# Side-chain changes in a minibinder against a LytTR family protein

The target is a LytTR family DNA-binding domain-containing protein from Bacillota, possibly represented here by a single domain. Its binding site spans strands, loops and helices, and mixes hydrophobic side chains with lysines and serines.

Target sequence: MINFDDIVMFEKNSRAVNLYTKDHDIIKFYENFDDLDSRIPPNFFKTYKSYIVNLKLIHKVIPTSKSSLEIKFINFQESATLSK

Starting minibinder, 91 residues: MSYLKKQYLEPLAAIAFTYPEFGEAFKSEEAYEIIKDLIERADNDEKITEEEVDEKLEKLEKLKEENKDDEDIVDDIEFAKNVVKQIKKEI

Folding the sequences together gives this model.
Amino acid sequence: MINFDDIVMFEKNSRAVNLYTKDHDIIKFYENFDDLDSRIPPNFFKTYKSYIVNLKLIHKVIPTSKSSLEIKFINFQESATLSK
Amino acid sequence: MSYLKKQYLEPLAAIAFTYPEFGEAFKSEEAYEIIKDLIERADNDEKITEEEVDEKLEKLEKLKEENKDDEDIVDDIEFAKNVVKQIKKEI
């Protein structure tokens, strides 16, 4: 069982969800993103389409173009990318 | 009491408003004004009620239906709904 405080983000990749942990584990499972969002703690925020991010672990948000941004996390190499 | 708990406000605002730095964030001006109003009022410790948040969610649903043929506008409205829902979680 994974503690929610250890989860950095969920990434939707086609039908799969990739769960990223602080310890750099990637756990793959299959769930509809809206169903997932309905059952996780309130510190998780569903972005546009592809990411649910742990608001507690956000380090900074960086614009990368007129229509995209990058969410960087505390002590973590991977980021969430939001594109319009 | 209907004051927003502020523990996630800063990262939420950063996500919601980073696009305006480049001047082209939202195709739906009405959806943008809704999230701007709530976030700015929360930042200023202004009262936010669950009733007005629910009314704004209903307004966003109506806007989505009215604009359902414009995918860029629908995406902006869905994003705005997610921001408002996050604010509701924190009341």

All structures here are models, so every effect on binding is a prediction rather than a measurement.

At the start, binder helix 1 runs past target L55, I58, V61 and L69, the following loop approaches target P63 and K84, and helix 4 lies along target P42, F45 and Y48. Changes always refer to the binder. Each variant is compared with the parent, the best design so far.

1. With F22L and A25G, both in the loop after helix 1, the modelled interface improves. F22 rests on target P63, whereas L22 settles against target S67, S68, L69 and K84. G25 keeps the backbone hydrogen bond that alanine makes to target K84, and binder G23 gains a backbone bond with target K66. A smaller hydrophobic side chain and a flexible glycine may together let the loop fit more closely, although binder F79 loses its packing on target F45 and Y48. Both changes are carried forward.

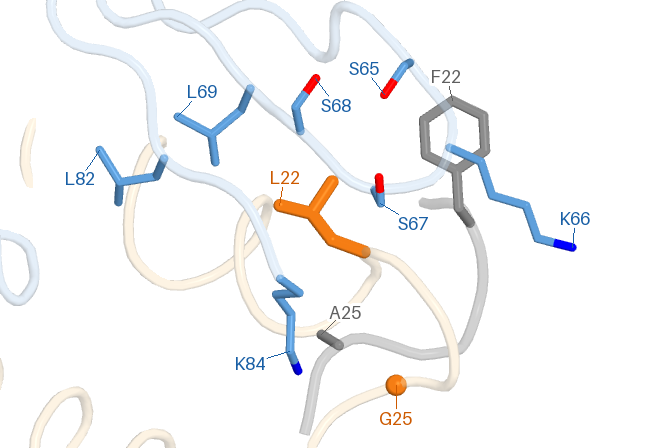
F22L and A25G near target S67, S68, L69 and K84, with the old binder laid onto the new pose, old side chains in gray, new ones in orange and target residues in blue. Each close-up shows one of several predicted models, with close polar atoms joined by dashes; the discussion ignores those that don't recur across predictions.

2. S2N with L22F is predicted to impair binding. Position 2, near the binder's N terminus, has no lasting contact in either form. The restored phenylalanine touches the same target residues as leucine: S67, S68, L69 and K84. The contacts therefore do not explain the decline, though the rigid ring may fit less comfortably. The parent keeps S2 and L22.

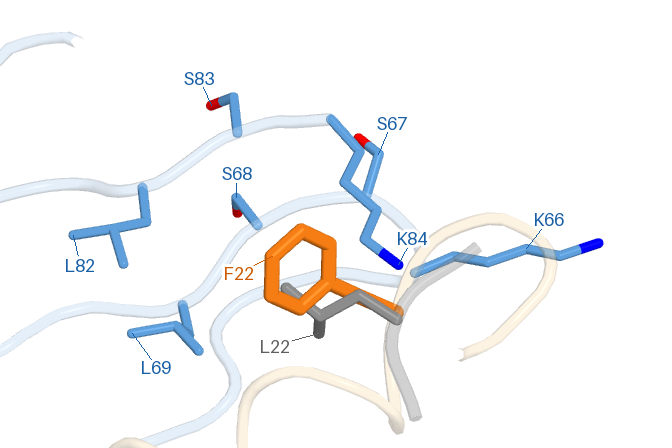
L22F beside target S67, S68, L69 and K84.

3. Predicted binding is improved by T18A in helix 1 and N82A in helix 4. A18 largely gives up threonine's packing on target V61 and L69. In this parent N82 only grazes target F45 through Y48, while A82 packs on F45, and neighboring binder V83 loses its contact with that ring. Alanine favors helices and has no polar side chain to bury, which could help at either position. This variant becomes the parent.

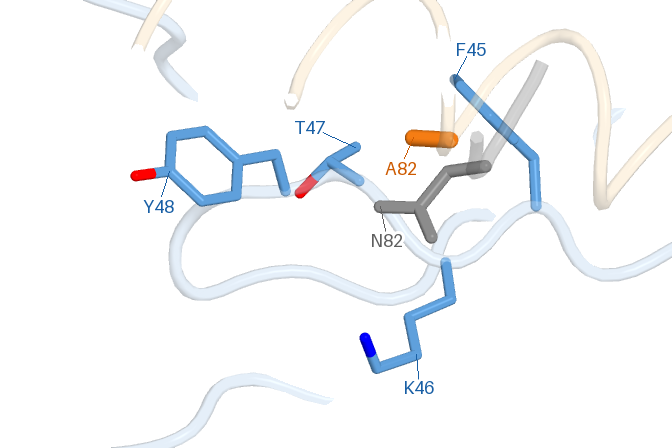
N82A beside target F45, K46, T47 and Y48.

4. Computed binding goes up sharply with F26R in the loop and E90L at the end of helix 4. Position 26 only brushes target K84 before and after. E90 hardly reaches target P42 and N43, but L90 packs on P42, whose nonpolar ring suits leucine better than a carboxylate. Elsewhere, binder Y19 gains packing on target K49 and hydrogen bonds to K49 and the S83 backbone, while binder A82 leaves target F45. The gain may thus come from both ends of the site, and neither change can take sole credit. Both join the parent.

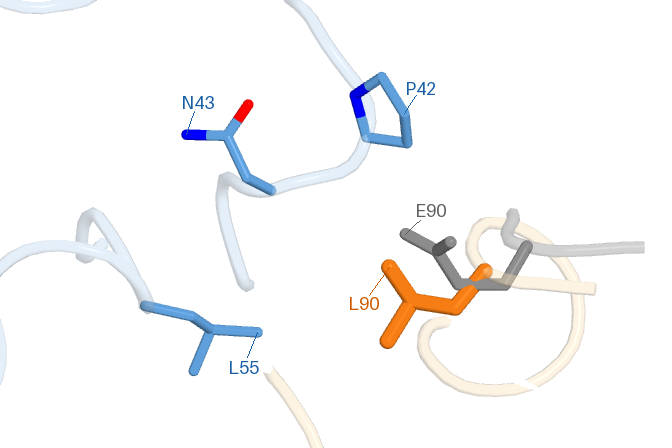
E90L near target P42, N43 and L55.

5. When R26Y in the loop is paired with E78R in helix 4, the modelled interface deteriorates. Y26 loses arginine's marginal contact with target K84. R78 packs on target Y48 as glutamate does, but binder A82 loses its contact with that ring. Reversing the charge at 78 may be unfavorable near a lysine-bearing surface, though the contacts do not show this directly. Neither change is kept.

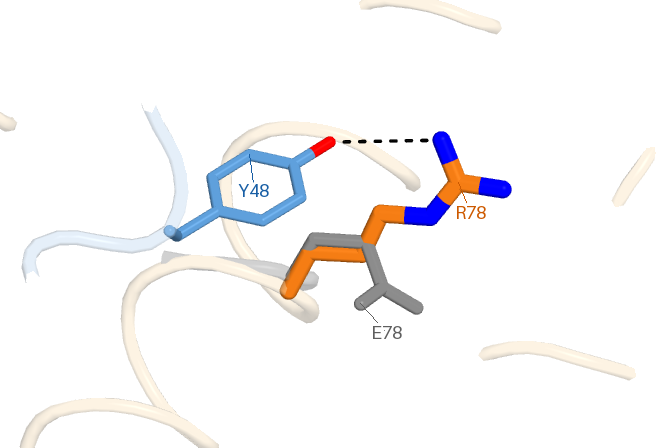
E78R beside target Y48.

6. The loop changes L22N and G23L are predicted to impair binding severely. N22 retains only a glancing contact with target K84, losing leucine's packing on target S67 through L69 and its backbone bond to K84. L23 lacks glycine's backbone bond with target K66. Binder Y19 shifts from target K49 and L82 toward the patch that L22 vacates. A short polar residue probably covers that patch poorly, and leucine may not allow the backbone shape that glycine adopts. The parent stands.

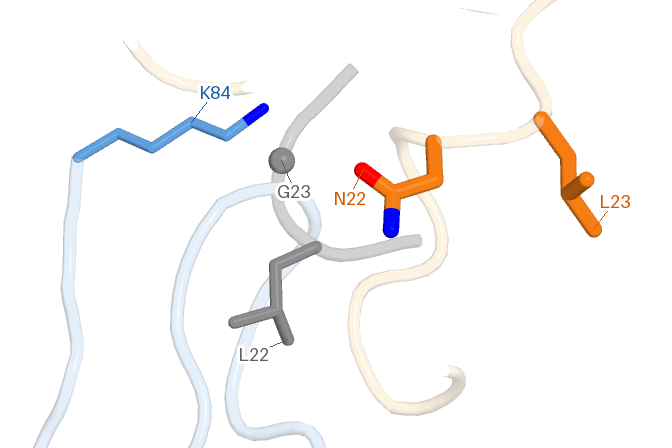
L22N and G23L with target K84, the old binder laid onto the new pose.

7. D75N and K89M, both in helix 4, bring computed binding down. N75 preserves the hydrogen bond to target Y48 but, being neutral, loses the salt bridge with target K49. M89 still packs on target P42, yet lacks lysine's salt bridge with target D37 and hydrogen bond to the F44 backbone. Binder Y19 also lets go of target K49. Similar shapes apparently do not make up for the missing charges, and the variant is dropped.

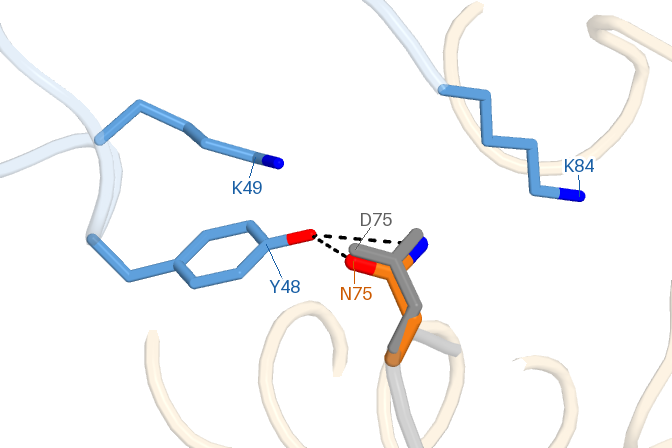
D75N near target Y48, K49 and K84.

8. Predicted binding is greatly reduced by L22G in the loop and A82G in helix 4. With no side chain, G22 holds none of leucine's contacts, and binder Y19 again moves from target K49 and L82 to S67 through L69. G82 trades alanine's packing on target Y48 for a faint touch on F45. The glycines remove nonpolar surface, and G82 may also loosen its helix. L22 and A82 remain.

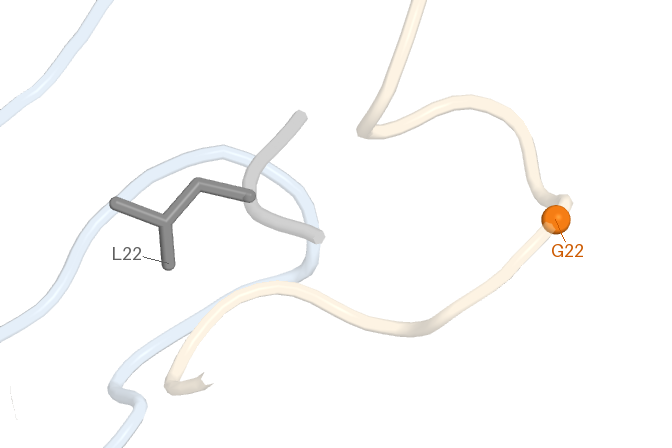
L22G, with the old binder laid onto the new pose and no target residue close enough to be drawn.

9. With L12M in helix 1 and L22K in the loop, the modelled interface deteriorates markedly. M12 packs on target L55 instead of F45. K22 finds no stable contact, and binder Y19 loses target K49 and L82. Lysine is long enough to replace leucine, but its charge is probably unwelcome near target K66 and K84. The parent is unchanged.

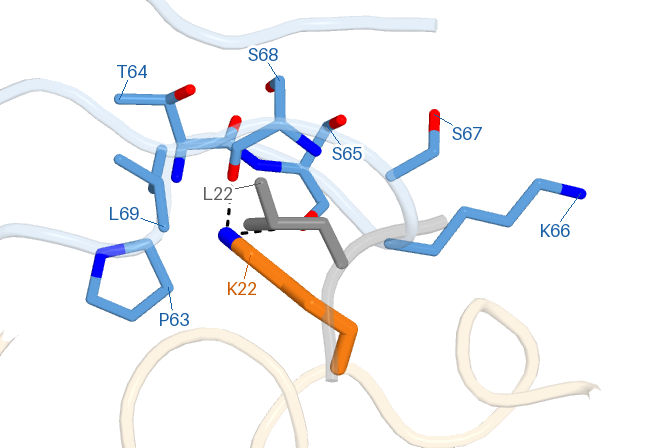
L22K with the target segment from P63 to L69, the old binder laid onto the new pose.

10. Y19E in helix 1 and K89R in helix 4 send computed binding far down. Tyrosine packs on target K49, L82, S83 and K84 and hydrogen-bonds to K49 and the S83 backbone. Glutamate contacts target Y48 and L69 instead, and binder L22 loses its backbone bond to target K84. R89 keeps lysine's contacts, including the salt bridge with target D37, and adds hydrogen bonds to the target backbone at I40 and P41. Losing the aromatic ring is therefore the likelier cause, although arginine is not tested alone. Both changes are discarded.

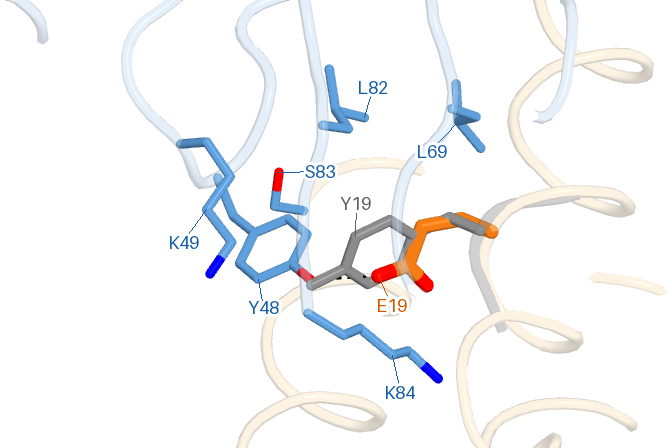
Y19E among target Y48, K49, L69, L82, S83 and K84.

11. Predicted binding is reduced with L12F in helix 1 and K89L in helix 4. F12 keeps target F45 and also reaches L55, which binder P11 ceases to touch. L89, like methionine in variant 7, packs on target P42 but cannot pair with D37 or bond to the F44 backbone. The two results suggest that position 89 benefits from a charged tip as well as a nonpolar stem. The parent retains L12 and K89.

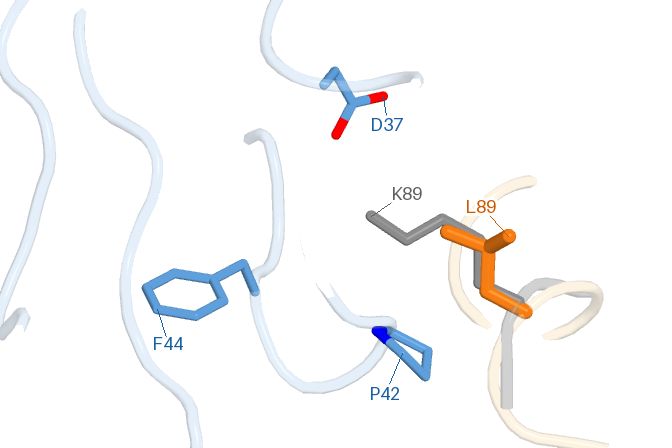
K89L near target D37, P42 and F44.

12. L12K in helix 1, combined with A82M in helix 4, is predicted to impair binding heavily. In the parent, L12 packs on target F45 and A82 on target Y48. The variant cannot be placed reliably on the target, so its contacts are unknown. A charge against F45 or crowding at position 82 could be responsible, but both are conjecture. It is set aside.

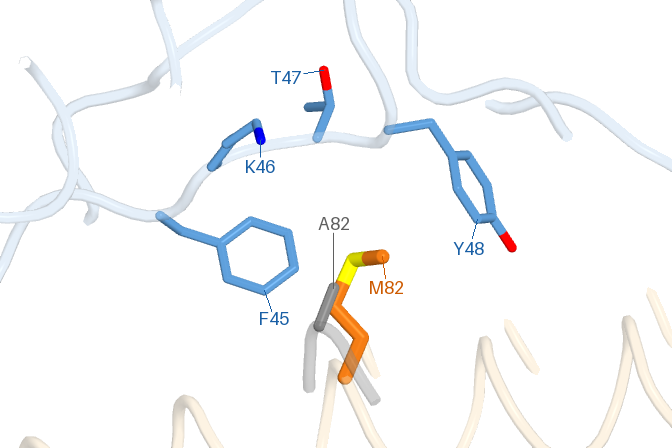
A82M near target F45, K46, T47 and Y48.

13. The modelled interface deteriorates greatly with the loop changes L22R and E24K. R22 hydrogen-bonds to target Y48, abandoning leucine's place against S67 through L69 and K84. Position 24 has no persistent contact with either charge. Binder D72 gains a salt bridge with target K84, but binder Y19 loses target K49 and L82. The new polar links seem a poor exchange for the lost packing, and the parent stays.

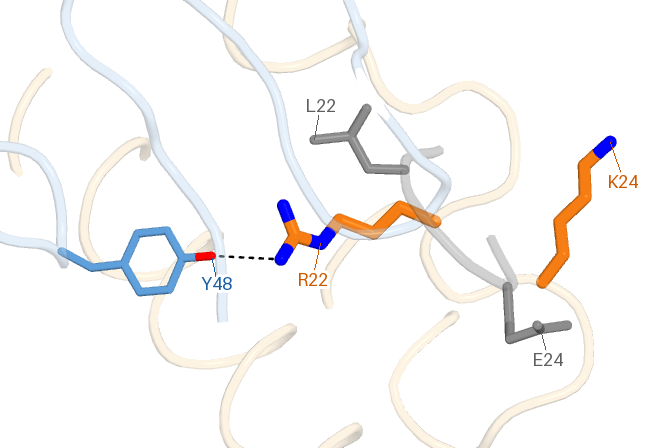
L22R and E24K with target Y48, the old binder laid onto the new pose.

14. Pairing L22R with G23M in the same loop also lowers computed binding steeply. Here R22 only skims target Y48, K66 and S67, and M23 loses glycine's backbone bond with target K66. Binder Y19 shifts as it does in variant 6. Arginine fares badly with two different partners, which points to the loss of L22 as a shared cause. Neither change is adopted.

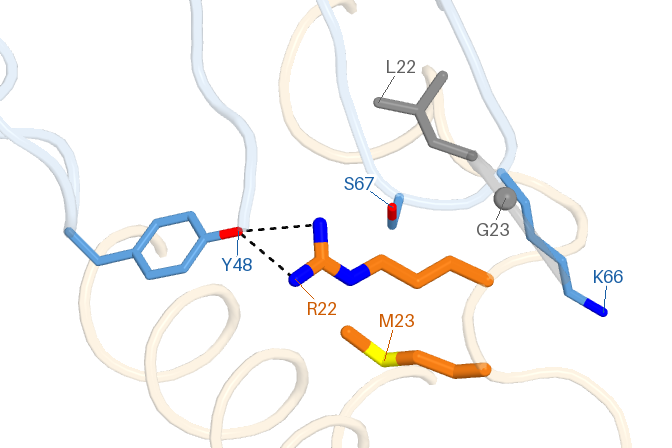
L22R and G23M near target Y48, K66 and S67, the old binder laid onto the new pose.

15. With K5F near the N terminus and E78M in helix 4, predicted binding is essentially unchanged. K5 scarcely touches target P42, and F5 makes no regular contact. M78 packs on target Y48, as do glutamate and arginine. That contact seems to need only a long side chain, and unlike arginine, methionine brings no positive charge. With no clear gain, the parent is retained.

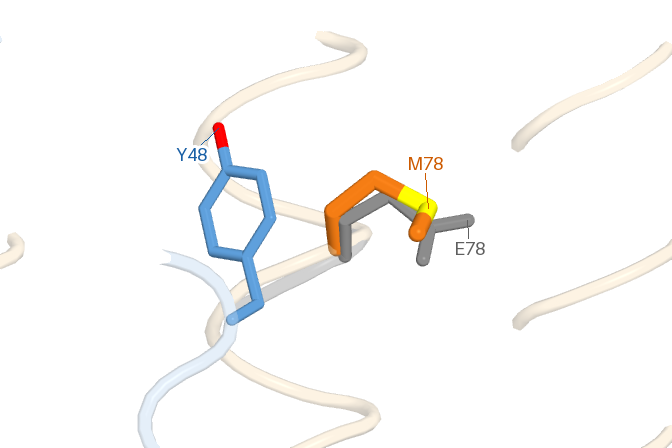
E78M beside target Y48.

16. P11G in helix 1 and Q86M in helix 4 are predicted to impair binding substantially. G11 all but loses proline's packing on target L55 and I58. M86 keeps target F45 and L55 and adds packing on P42 and F44, but cannot supply glutamine's hydrogen bond to the P42 backbone. Binder D75 and K89 also lose their hydrogen bonds to target Y48 and F44, respectively. The extra nonpolar contact apparently cannot offset these losses, so P11 and Q86 stay.

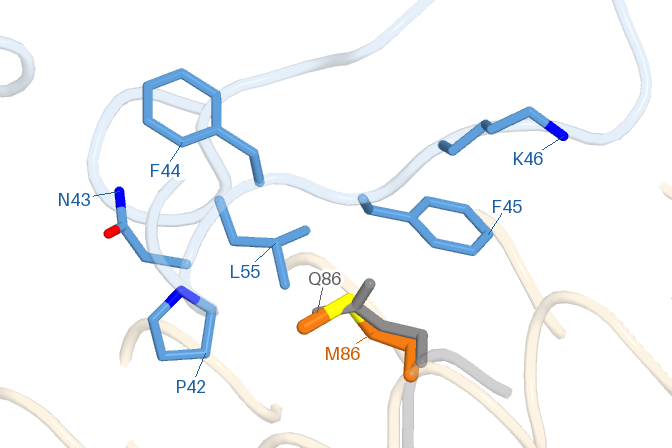
Q86M among target P42, F44, F45 and L55.

17. Predicted binding is much reduced by Y19Q in helix 1 and D75W in helix 4. Q19 holds none of tyrosine's contacts. W75 packs on target Y48, S83 and K84 and bonds to the S83 backbone, partly taking over tyrosine's role, but gives up aspartate's hydrogen bond to Y48 and salt bridge with K49. Binder P20 and L22 lose their backbone bonds to target K84. An aromatic ring supplied from helix 4 does not appear to replace Y19, and the variant is rejected.

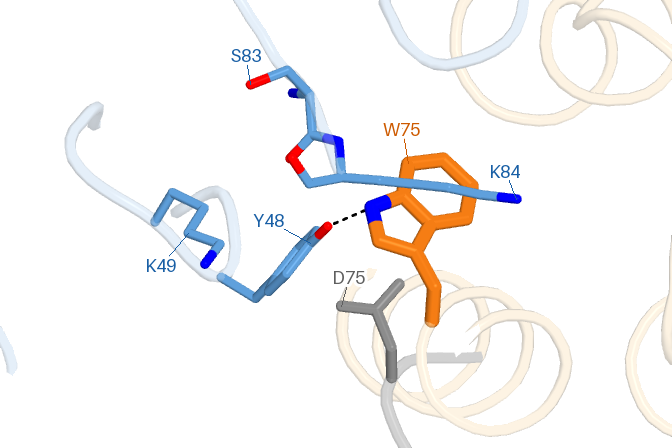
D75W near target Y48, K49, S83 and K84.

18. Computed binding goes down a long way with L22P and G23T in the loop. Neither new residue stays in contact with the target, so leucine's packing and the backbone bonds from both positions disappear. Binder Y19 again leaves target K49 and L82. Proline and branched threonine both restrict the backbone, which may prevent the loop from following the target surface. The parent keeps L22 and G23.

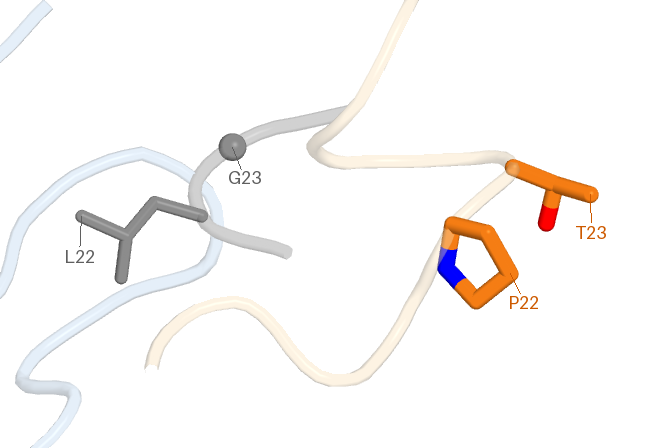
L22P and G23T, with the old binder laid onto the new pose and no target residue close enough to be drawn.

19. With I15M in helix 1 and Q86D in helix 4, the modelled interface deteriorates strongly. M15 keeps isoleucine's contacts with target F45 and I71 and extends to I58 and V61. The shorter D86 retains target F45 but loses L55 and the hydrogen bond to the P42 backbone. A carboxylate cannot donate that bond and is costly to bury beside a phenyl ring. This makes Q86D the more plausible culprit, though the changes are not separated. Neither is kept.

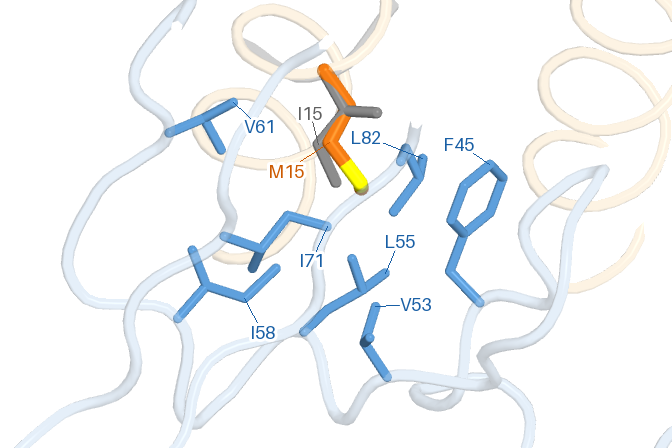
I15M among target F45, I58, V61 and I71.

The best design overall is variant 4, which carries T18A, F22L, A25G, F26R, N82A and E90L. Its predicted binding is far better than that of the starting design, and its interface is modelled with confidence.

Final sequence: MSYLKKQYLEPLAAIAFAYPELGEGRKSEEAYEIIKDLIERADNDEKITEEEVDEKLEKLEKLKEENKDDEDIVDDIEFAKAVVKQIKKLI

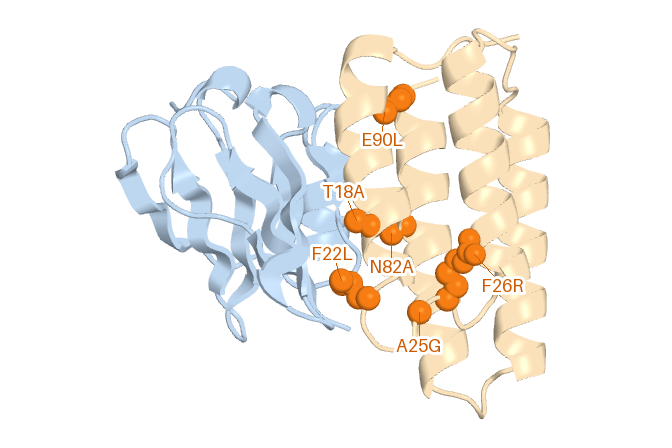
The final complex, with the target in pale blue, the binder in pale orange and side chains that differ from the start as orange spheres.

Since changes come in pairs, preferences at single positions are inferences. On helix 1, the predictions favor nonpolar packing from binder Y8, P11, L12, A14 and I15 across target F45, L55, I58, V61 and I71. They also favor tyrosine at 19, with its ring and hydroxyl engaging target K49 and the L82 to K84 segment. In the loop they favor leucine at 22 against target S67 through L69 and K84, with glycines at 23 and 25 making backbone bonds to target K66 and K84.

On helix 4, the favored pattern is aspartate at 75 for target Y48 and K49, a small alanine at 82, glutamine at 86 for the target P42 backbone, lysine at 89 for target D37, and leucine at 90 against P42. Binder D76 also pairs with target K84, though it is never varied. The predictions argue against polar, charged, glycine or proline replacements for L22, side chains at 23, loss of the ring at 19, and trading the polar links at 75, 86 and 89 for hydrophobic bulk.